The target is a JAB1/MPN/MOV34 metalloenzyme domain-containing protein from an unclassified Chloroflexota bacterium: MSPDSVQISQTAMRIMERQVREAAPLEACGLVGGPPGRGQLVLPVENAAASPTRFRMAPQGQLDALFSLERRGLELVAIYHSHPAGPVMPSATDLEEAAYPEAAYLIWAPDATGWSCRAFALREGQFQLVPLEVVG

The starting binder is a nanobody, numbered sequentially along its chain: QVQLVESGGGLVQAGGSLRLSCVVSGSTISGHVMGWYRQAPGKQRELVAAINSLDSTYYVDSVKGRFTISKDNAKKTVYLQMNSLKPEDTADYFCNLARRGGDDGDVWGQGTQVTVSS

Structure prediction before any mutation:
């Protein structure tokens, strides 16, 4: 079931923002775990594509992150990546490659002075913007 | 139509310097990621350096400390200053304007050859 909204802790938002800022101009990516609908634990994953317009989670890093969530009894709440060239919207390639229909998808992109993030859900074969609430 | 035209390549002895230029027409460059890629014969094209709208830069490890990417938004020009050149830097160098918002894909220049003799 795809989410209607997602909550992400303030700490998780800061961790993701730091990673995407430090990786720019290359894309960064990772997973966010937590209780259902609430992202609390950020698990950055190496982008094996090493590209400003593509991401591919390094396979071992992705597996390690998923196992970490399982051992902690946490769910996969969101998958994130960055668009250092903008926009803060998923691309056709992002849609084609989306593999986790029940997770939220977070896209980070630069704006005038920093980075912003939006959340999307996969519905009927398309990404739709959903509310992102920063909590805590 | 967006076009990228590289210049500044040529033959240089090891230890020498070259400055590559890429002039962009038909678009601004300030809001984009601009990049330099290279491709040696028989090898895959690799990203050498990139710069984004917030002036964050990337360099592949083999060129760190030797190459510098810069840009002039008003002149719509991206530069690659290449110092302390080595024979392994020999390649065709391509300018790239990265486009992710839409399905048009990146824009590439025609390339400029850099040959570093030992």
């Amino acid at each position: 079931m795809s989410p209607d909204s997602v909550q992400i802790s303030q700490t998780a938002m800061r961790i993701m923002e730091r990673q995407v800022r430090e990786a720019a101009p290359l894309e960064a990516c990772g997973l966010v775990g937590g209780p259902p609908g609430r992202g609390q634990l950020v698990l950055p994953v190496e982008n094996a594509a090493a590209s400003p317009t593509r991401f591919r989670m390094a396979p071992q890093g992705q597996l390690d992150a998923l196992f970490s969530l399982e051992r902690r009894g946490l769910e996969l709440v969101a998958i994130y990546h960055s668009h250092p060239a903008g926009p803060v919207m998923p691309s056709a390639t992002d849609l084609e490659e989306a593999a986790y229909p029940e997770a939220a998808y977070l896209i980070w992109a630069p704006d005038a002075t920093g980075w912003s993030c939006r959340a999307f859900a996969l519905r009927e074969g398309q990404f739709q913007l959903v509310p992102l609430e920063v909590v805590g | 139509q967006v076009q990228l035209v590289e210049s500044g390549g040529g033959l240089v002895q090891a230890g020498g310097s070259l400055r590559l230029s890429c002039v962009v027409s038909g678009s601004t460059i300030s809001g984009h990621v601009m990049g330099w890629y290279r491709q040696a014969p028989g090898k895959q094209r690799e990203l050498v350096a990139a710069i984004n709208s917030l002036d964050s830069t990337y360099y592949v490890d083999s060129v760190k400390g030797r190459f510098t990417i810069s840009k002039d938004n008003a002149k719509k020009t991206v530069y690659l200053q290449m110092n302390s050149l080595k024979p392994e830097d020999t390649a065709d160098y391509f300018c790239n304007l990265a486009r992710r918002g839409g399905d048009d894909g990146d824009v590439w220049g025609q390339g400029t050859q850099v040959t570093v003799s030992s």

The site is mostly loops. On the target, Ala24, Pro25 and Leu26 offer a nonpolar patch near Pro52 and Pro84, while Glu27, Thr53, His81, His83, Ser91, Thr93 and Asp94 form a more polar region. The nanobody meets the nonpolar patch with Val33 of CDR1 and several CDR2 residues, and reaches into the polar region with Arg100 of CDR3.

All structures and outcomes here are computed predictions, not laboratory measurements. Each mutant is made from the best design so far, called the parent, and compared with it. Replacements are always in the nanobody.

Q: What happens with asparagine 52 to serine, threonine 57 to methionine and glycine 102 to proline?

A: The result is a predicted gain. In CDR2, Ser52 rests against the target's Pro25 as the asparagine did, and Met57 only grazes Ala24 and Pro25, like the threonine. In CDR3, Pro102 brushes the target's Ala92, where glycine had no stable partner.

Other nanobody residues adjust. Leu47 meets the target's Pro52, and Ser56 hydrogen bonds to the backbone of Ala24. Leu54 leaves the target's Trp115, while Arg100 packs less against Glu27 and nears the positively charged Arg54. Proline may stiffen CDR3, but no single replacement can take the credit. This mutant becomes the parent.

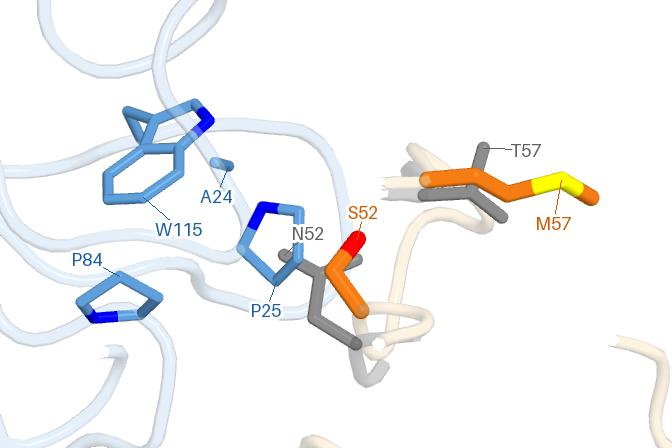
Asparagine 52 to serine and threonine 57 to methionine near the target's Ala24, Pro25, Pro84 and Trp115, with old side chains gray, new ones orange and target residues blue. Throughout, dashed lines are the polar contacts of just the one model drawn; only those that persist from model to model count as bonds in the text.

Q: How about serine 53 to isoleucine, tyrosine 58 to aspartate and aspartate 104 to glycine?

A: Predicted binding is much weaker, and the mutant cannot be placed reliably on the target. In the parent, Ser53 only skims the target's Pro110, Tyr58 covers Pro25 and Leu26, and Asp104 hydrogen bonds to Ser91 and Thr93. Putting a charge against a nonpolar patch and removing a hydrogen-bonding side chain could both be costly, but their effects cannot be separated.

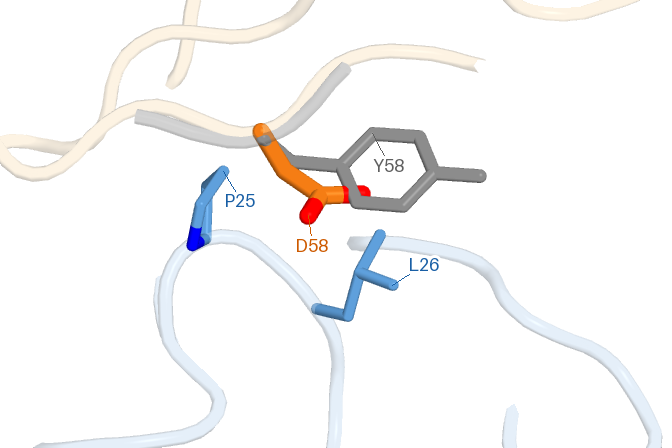
Tyrosine 58 to aspartate, with the target's Pro25 and Leu26.

Q: What does arginine 100 to tyrosine do?

A: It brings a large predicted loss, with no dependable binding position. Arg100 forms salt bridges with the target's Glu27 and Asp94, and hydrogen bonds to His81, His83, Ser91 and the backbone of Thr53. Its flat, positively charged tip can donate hydrogen bonds in several directions. A neutral ring with one hydroxyl probably cannot serve all those partners.

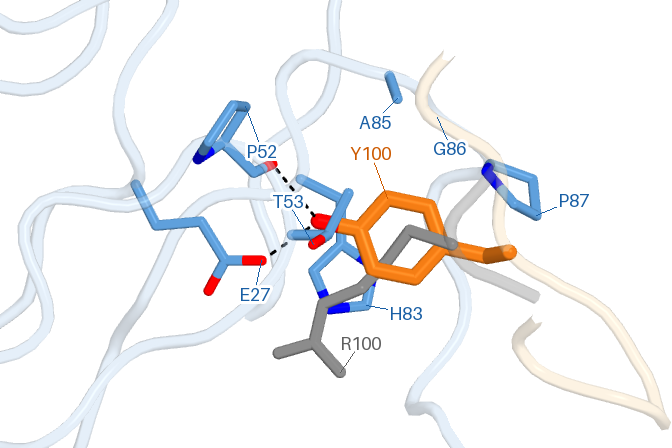
Arginine 100 to tyrosine, with target residues including Glu27, Thr53 and His83.

Q: And alanine 50 to methionine?

A: This mutant is predicted to bind far more weakly, and its placement is uncertain. The nanobody's Ala50, at the start of CDR2, sits against the target's Pro25. Methionine is also nonpolar, so size is the likely problem: there may be room for little more than a methyl group.

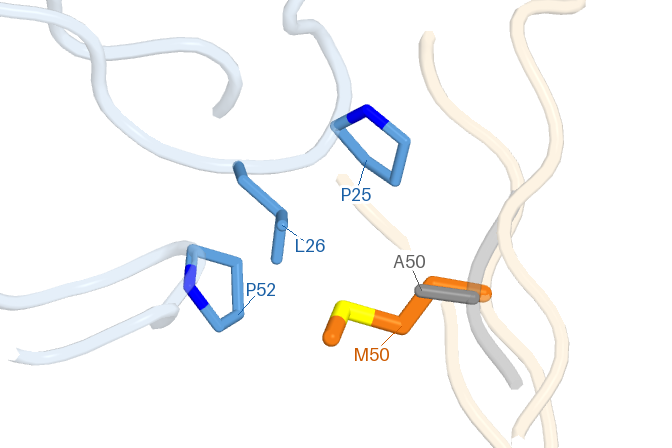
Alanine 50 to methionine, with the target's Pro25, Leu26 and Pro52.

Q: What comes of tyrosine 58 to phenylalanine, arginine 100 to lysine and aspartate 106 to asparagine?

A: The predicted effect is strongly negative, and no convincing complex emerges. Phenylalanine keeps the ring that lies on the target's Pro25 and Leu26, and the parent's Asp106 hardly reaches Thr53. Lysine keeps the charge at position 100 but lacks arginine's broad hydrogen-bonding tip. That makes it a plausible cause, although this mutant does not isolate it.

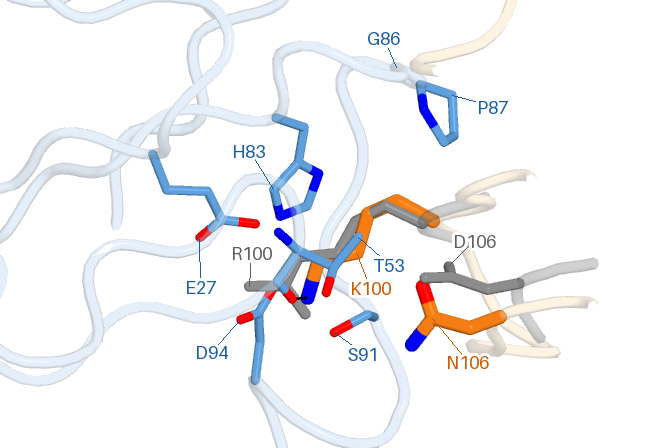
Arginine 100 to lysine and aspartate 106 to asparagine, with target residues including Glu27, Thr53, His83 and Asp94.

Q: What is the effect of aspartate 104 to glutamate?

A: Predicted binding is stronger. Glu104 keeps the aspartate's hydrogen bonds to the target's Ser91 and Thr93, including the one to the Thr93 backbone. It also packs against Ser91 and forms a salt bridge with the target's Arg54. One extra carbon seems to give the same acidic group a more useful reach. The replacement is carried forward.

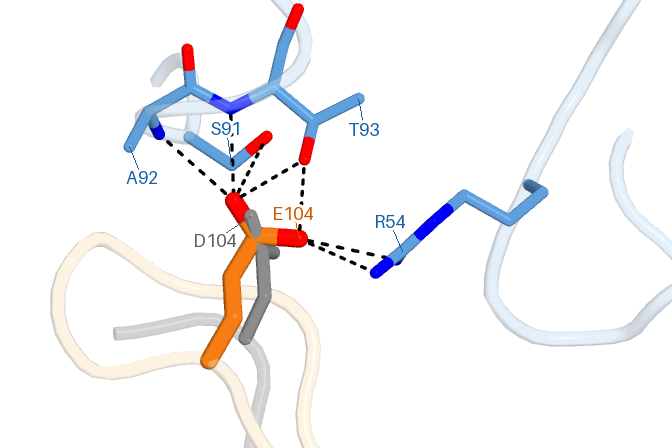
Aspartate 104 to glutamate, with the target's Arg54, Ser91, Ala92 and Thr93.

Q: What about serine 52 to asparagine, serine 56 to threonine and proline 102 to glycine?

A: Together they give a large predicted loss and no trustworthy placement. In the parent, Ser52 touches the target's Pro25, Ser56 lies against Ala24, and Pro102 now rests on Met89. Two replacements restore starting residues, and glycine gives up the proline ring. Threonine's extra methyl might also crowd Ala24, but the cause remains open.

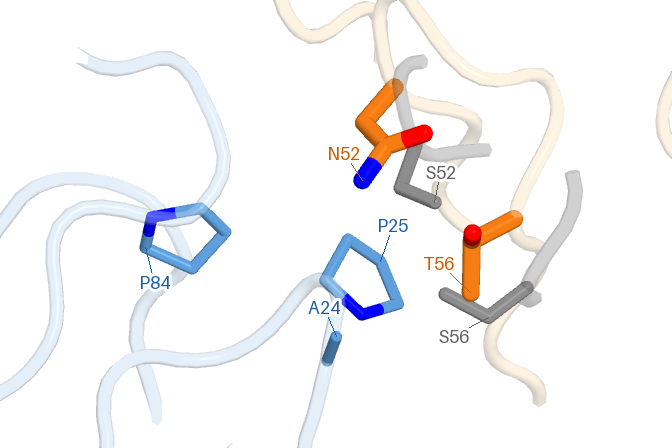
Serine 56 to threonine and serine 52 to asparagine, with the target's Ala24, Pro25 and Pro84.

Q: How does tyrosine 58 to asparagine fare?

A: Predicted binding is far weaker, with no well-supported arrangement of the two proteins. Tyr58 lays a broad aromatic face over the target's Pro25 and Leu26, and such rings pair well with proline. A short polar amide presumably leaves that surface poorly covered.

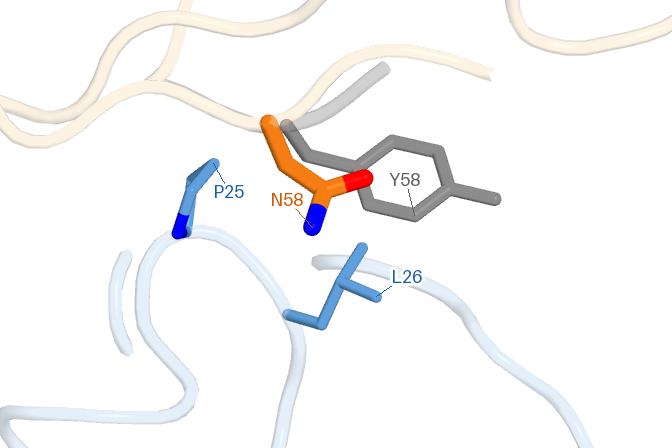
Tyrosine 58 to asparagine, with the target's Pro25 and Leu26.

Q: What follows from glycine 31 to glutamate, serine 52 to histidine and tyrosine 58 to isoleucine?

A: A large predicted loss follows, and the binding position is unresolved. The parent's Gly31, in CDR1, has no lasting contact, while Ser52 and Tyr58 both meet the target's Pro25. Isoleucine is nonpolar but lacks a flat ring, which may matter. Either of the other replacements could also contribute.

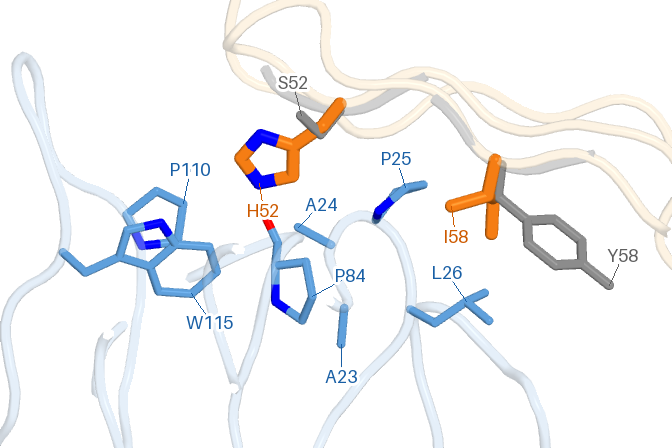
Tyrosine 58 to isoleucine and serine 52 to histidine, overlaid on the parent's pose, with target residues including Pro25, Leu26 and Pro84.

Q: What happens with serine 52 to arginine?

A: The mutant is predicted to bind more tightly. Where serine touched the target's Pro25, Arg52 hydrogen bonds to the backbone of Pro84 and packs against Pro110. The long, flexible side chain appears to trade one nearby contact for partners that serine cannot reach. This mutant is the new parent.

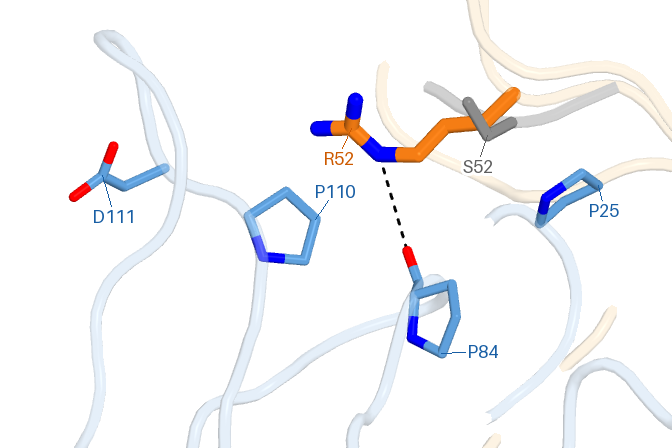
Serine 52 to arginine, with the target's Pro25, Pro84, Pro110 and Asp111.

Q: And arginine 100 to histidine?

A: The predicted effect is large and negative. His100 hydrogen bonds to the target's Glu27 and packs against Thr53, His83 and Gly86. However, both of arginine's salt bridges vanish, along with its hydrogen bonds to His81, His83, Ser91 and the Thr53 backbone. The nanobody's Pro102 also loses Met89. Histidine is shorter and mostly neutral, so it seems to occupy the site without satisfying it.

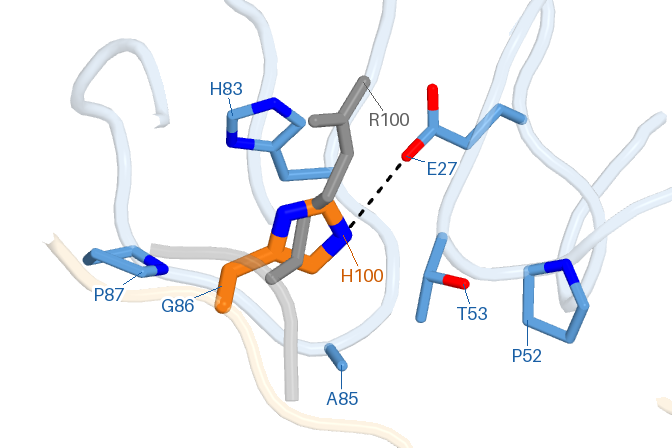
Arginine 100 to histidine, with target residues including Glu27, Thr53, His83 and Gly86.

Q: What does glycine 101 to alanine do?

A: Predicted binding becomes much weaker. Gly101 lightly touches the target's Gly86, Pro87 and Ser91, whereas Ala101 holds no consistent contact. Next door, the nanobody's Pro102 leaves Met89 and Arg100 is no longer close to the target's Arg54. These modest shifts do not fully explain the loss. CDR3 may need a tight approach or a backbone bend that suits only glycine.

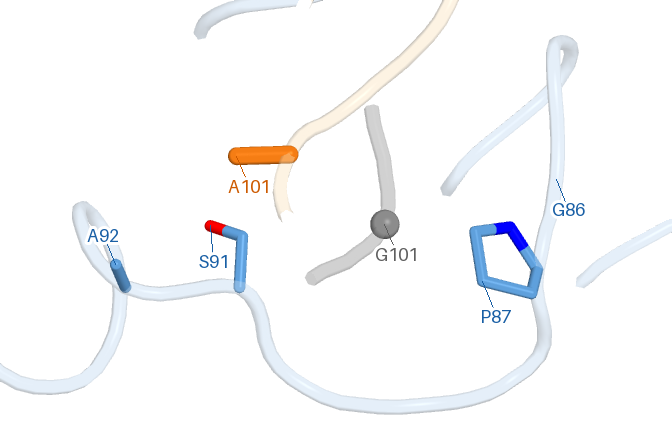
Glycine 101 to alanine, with the target's Gly86, Pro87, Ser91 and Ala92.

Q: How about arginine 52 to asparagine, serine 56 to aspartate and glycine 101 to aspartate?

A: This combination is predicted to bind far more weakly, and it finds no reliable position. Asparagine is probably too short to match Arg52's contacts with the target's Pro84 and Pro110. Aspartate lacks the hydroxyl of Ser56, which in this parent hydrogen bonds to the Ala24 backbone. Position 101 gains bulk and charge where even alanine was costly. Any of these could contribute.

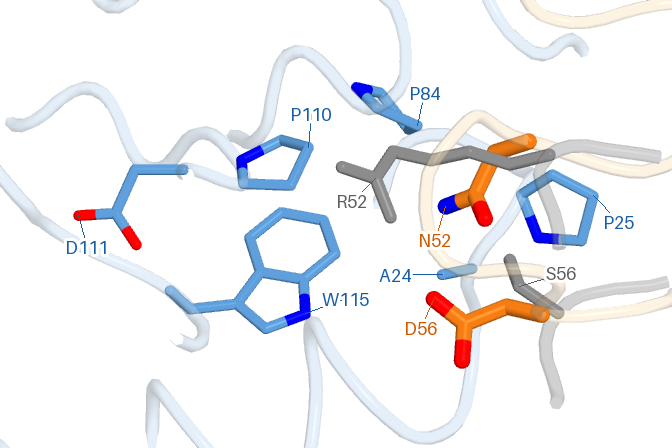
Arginine 52 to asparagine and serine 56 to aspartate, with target residues including Ala24, Pro84 and Pro110.

Q: What comes of alanine 50 to tyrosine, tyrosine 58 to valine and glutamate 104 to tyrosine?

A: There is a large predicted loss, with no credible docking. The parent's Ala50 and Tyr58 share the target's Pro25, and this mutant enlarges one while shrinking the other. It also removes the acidic group that hydrogen bonds to Ser91 and Thr93. Each is a possible cause.

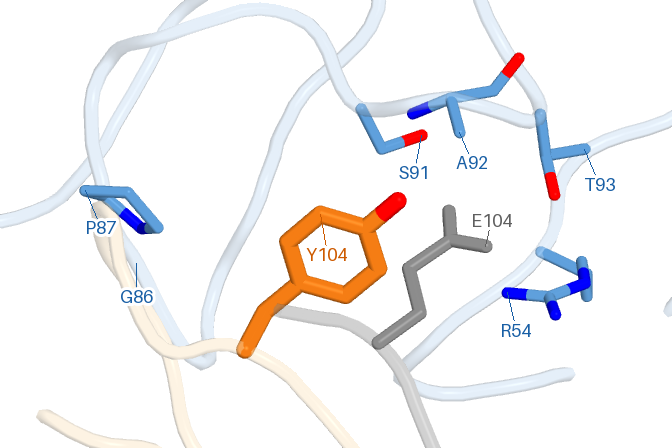
Glutamate 104 to tyrosine, overlaid on the parent's pose, with target residues including Arg54, Ser91 and Thr93.

Q: What is the effect of arginine 100 to leucine, glycine 101 to aspartate and glutamate 104 to tyrosine?

A: The predicted effect is heavily negative, and the complex is left undefined. Leucine cannot form Arg100's salt bridges to the target's Glu27 and Asp94. Aspartate may crowd the approach to Gly86 and Pro87, and tyrosine is unlikely to reproduce Glu104's hydrogen bonds. How the loss divides among them is unknown.

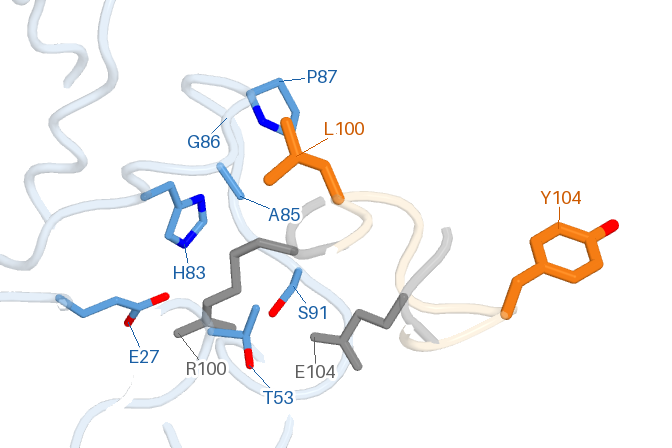
Arginine 100 to leucine and glutamate 104 to tyrosine, overlaid on the parent's pose, with target residues including Glu27, His83 and Ser91.

Q: What about glycine 101 to lysine?

A: Predicted binding falls sharply, and the nanobody has no clear seat on the target. Glycine's light contact with the target's Gly86, Pro87 and Ser91 might suggest spare room. Yet a long, charged side chain and a lone methyl both fare badly, which suggests that this position does best with no side chain.

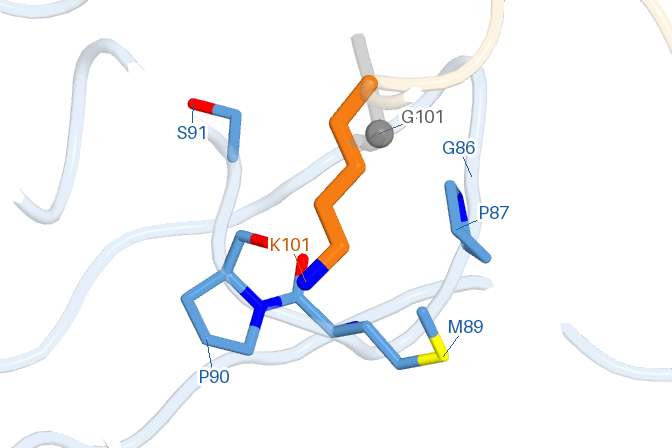
Glycine 101 to lysine, overlaid on the parent's pose, with target residues including Gly86, Pro87 and Ser91.

Q: How does serine 56 to isoleucine fare?

A: It is predicted to bind much more weakly. Ile56 still packs against the target's Ala24 and adds Pro25, but serine's hydrogen bond to the Ala24 backbone is gone. The extra nonpolar contact apparently does not make up for the lost hydroxyl or the branched bulk.

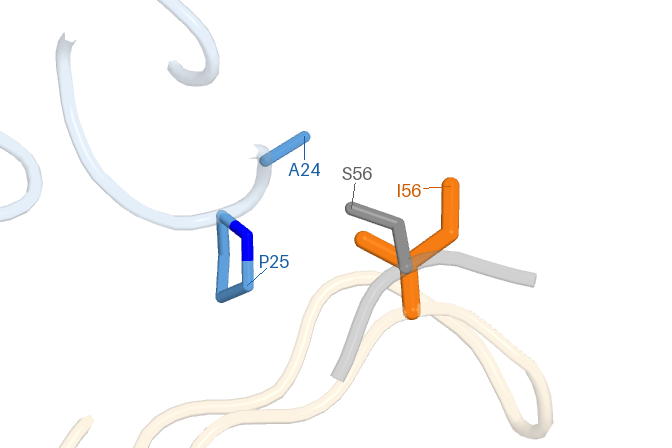
Serine 56 to isoleucine, with the target's Ala24 and Pro25.

The best design overall carries asparagine 52 to arginine (by way of serine), threonine 57 to methionine, glycine 102 to proline and aspartate 104 to glutamate. Its predicted binding is far stronger than that of the starting nanobody, though the modelled interface is only moderately certain.

Its sequence is: QVQLVESGGGLVQAGGSLRLSCVVSGSTISGHVMGWYRQAPGKQRELVAAIRSLDSMYYVDSVKGRFTISKDNAKKTVYLQMNSLKPEDTADYFCNLARRGPDEGDVWGQGTQVTVSS

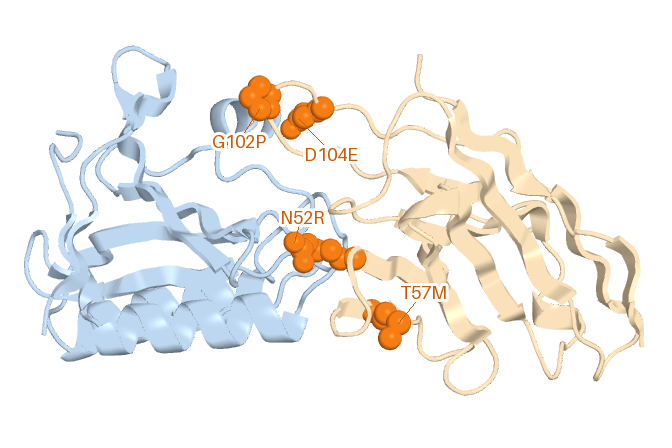
The whole final complex, with the target pale blue, the binder pale orange and the side chains that differ from the start as orange spheres.

In the target's polar region, the predictions favor arginine at nanobody position 100, bridging Glu27 and Asp94 and hydrogen bonding to the residues around them. They favor glycine at 101, and glutamate over aspartate at 104 for Ser91 and Thr93. The salt bridge from Glu104 to the target's Arg54 is absent from the final model, so it is a less dependable feature.

Around the target's Pro25, they favor a small alanine at nanobody position 50, a serine at 56 for the Ala24 backbone, and a tyrosine at 58 to cover Pro25 and Leu26. Arginine at 52 extends the interface to Pro84 and Pro110. The nanobody's Val33 and Leu47 add nonpolar packing but were never varied, and Met57 and Pro102 were never tested alone.

The predictions argue against exchanging Arg100, adding a side chain at 101, adding bulk at 50, or giving up the hydroxyl at 56 or the ring at 58.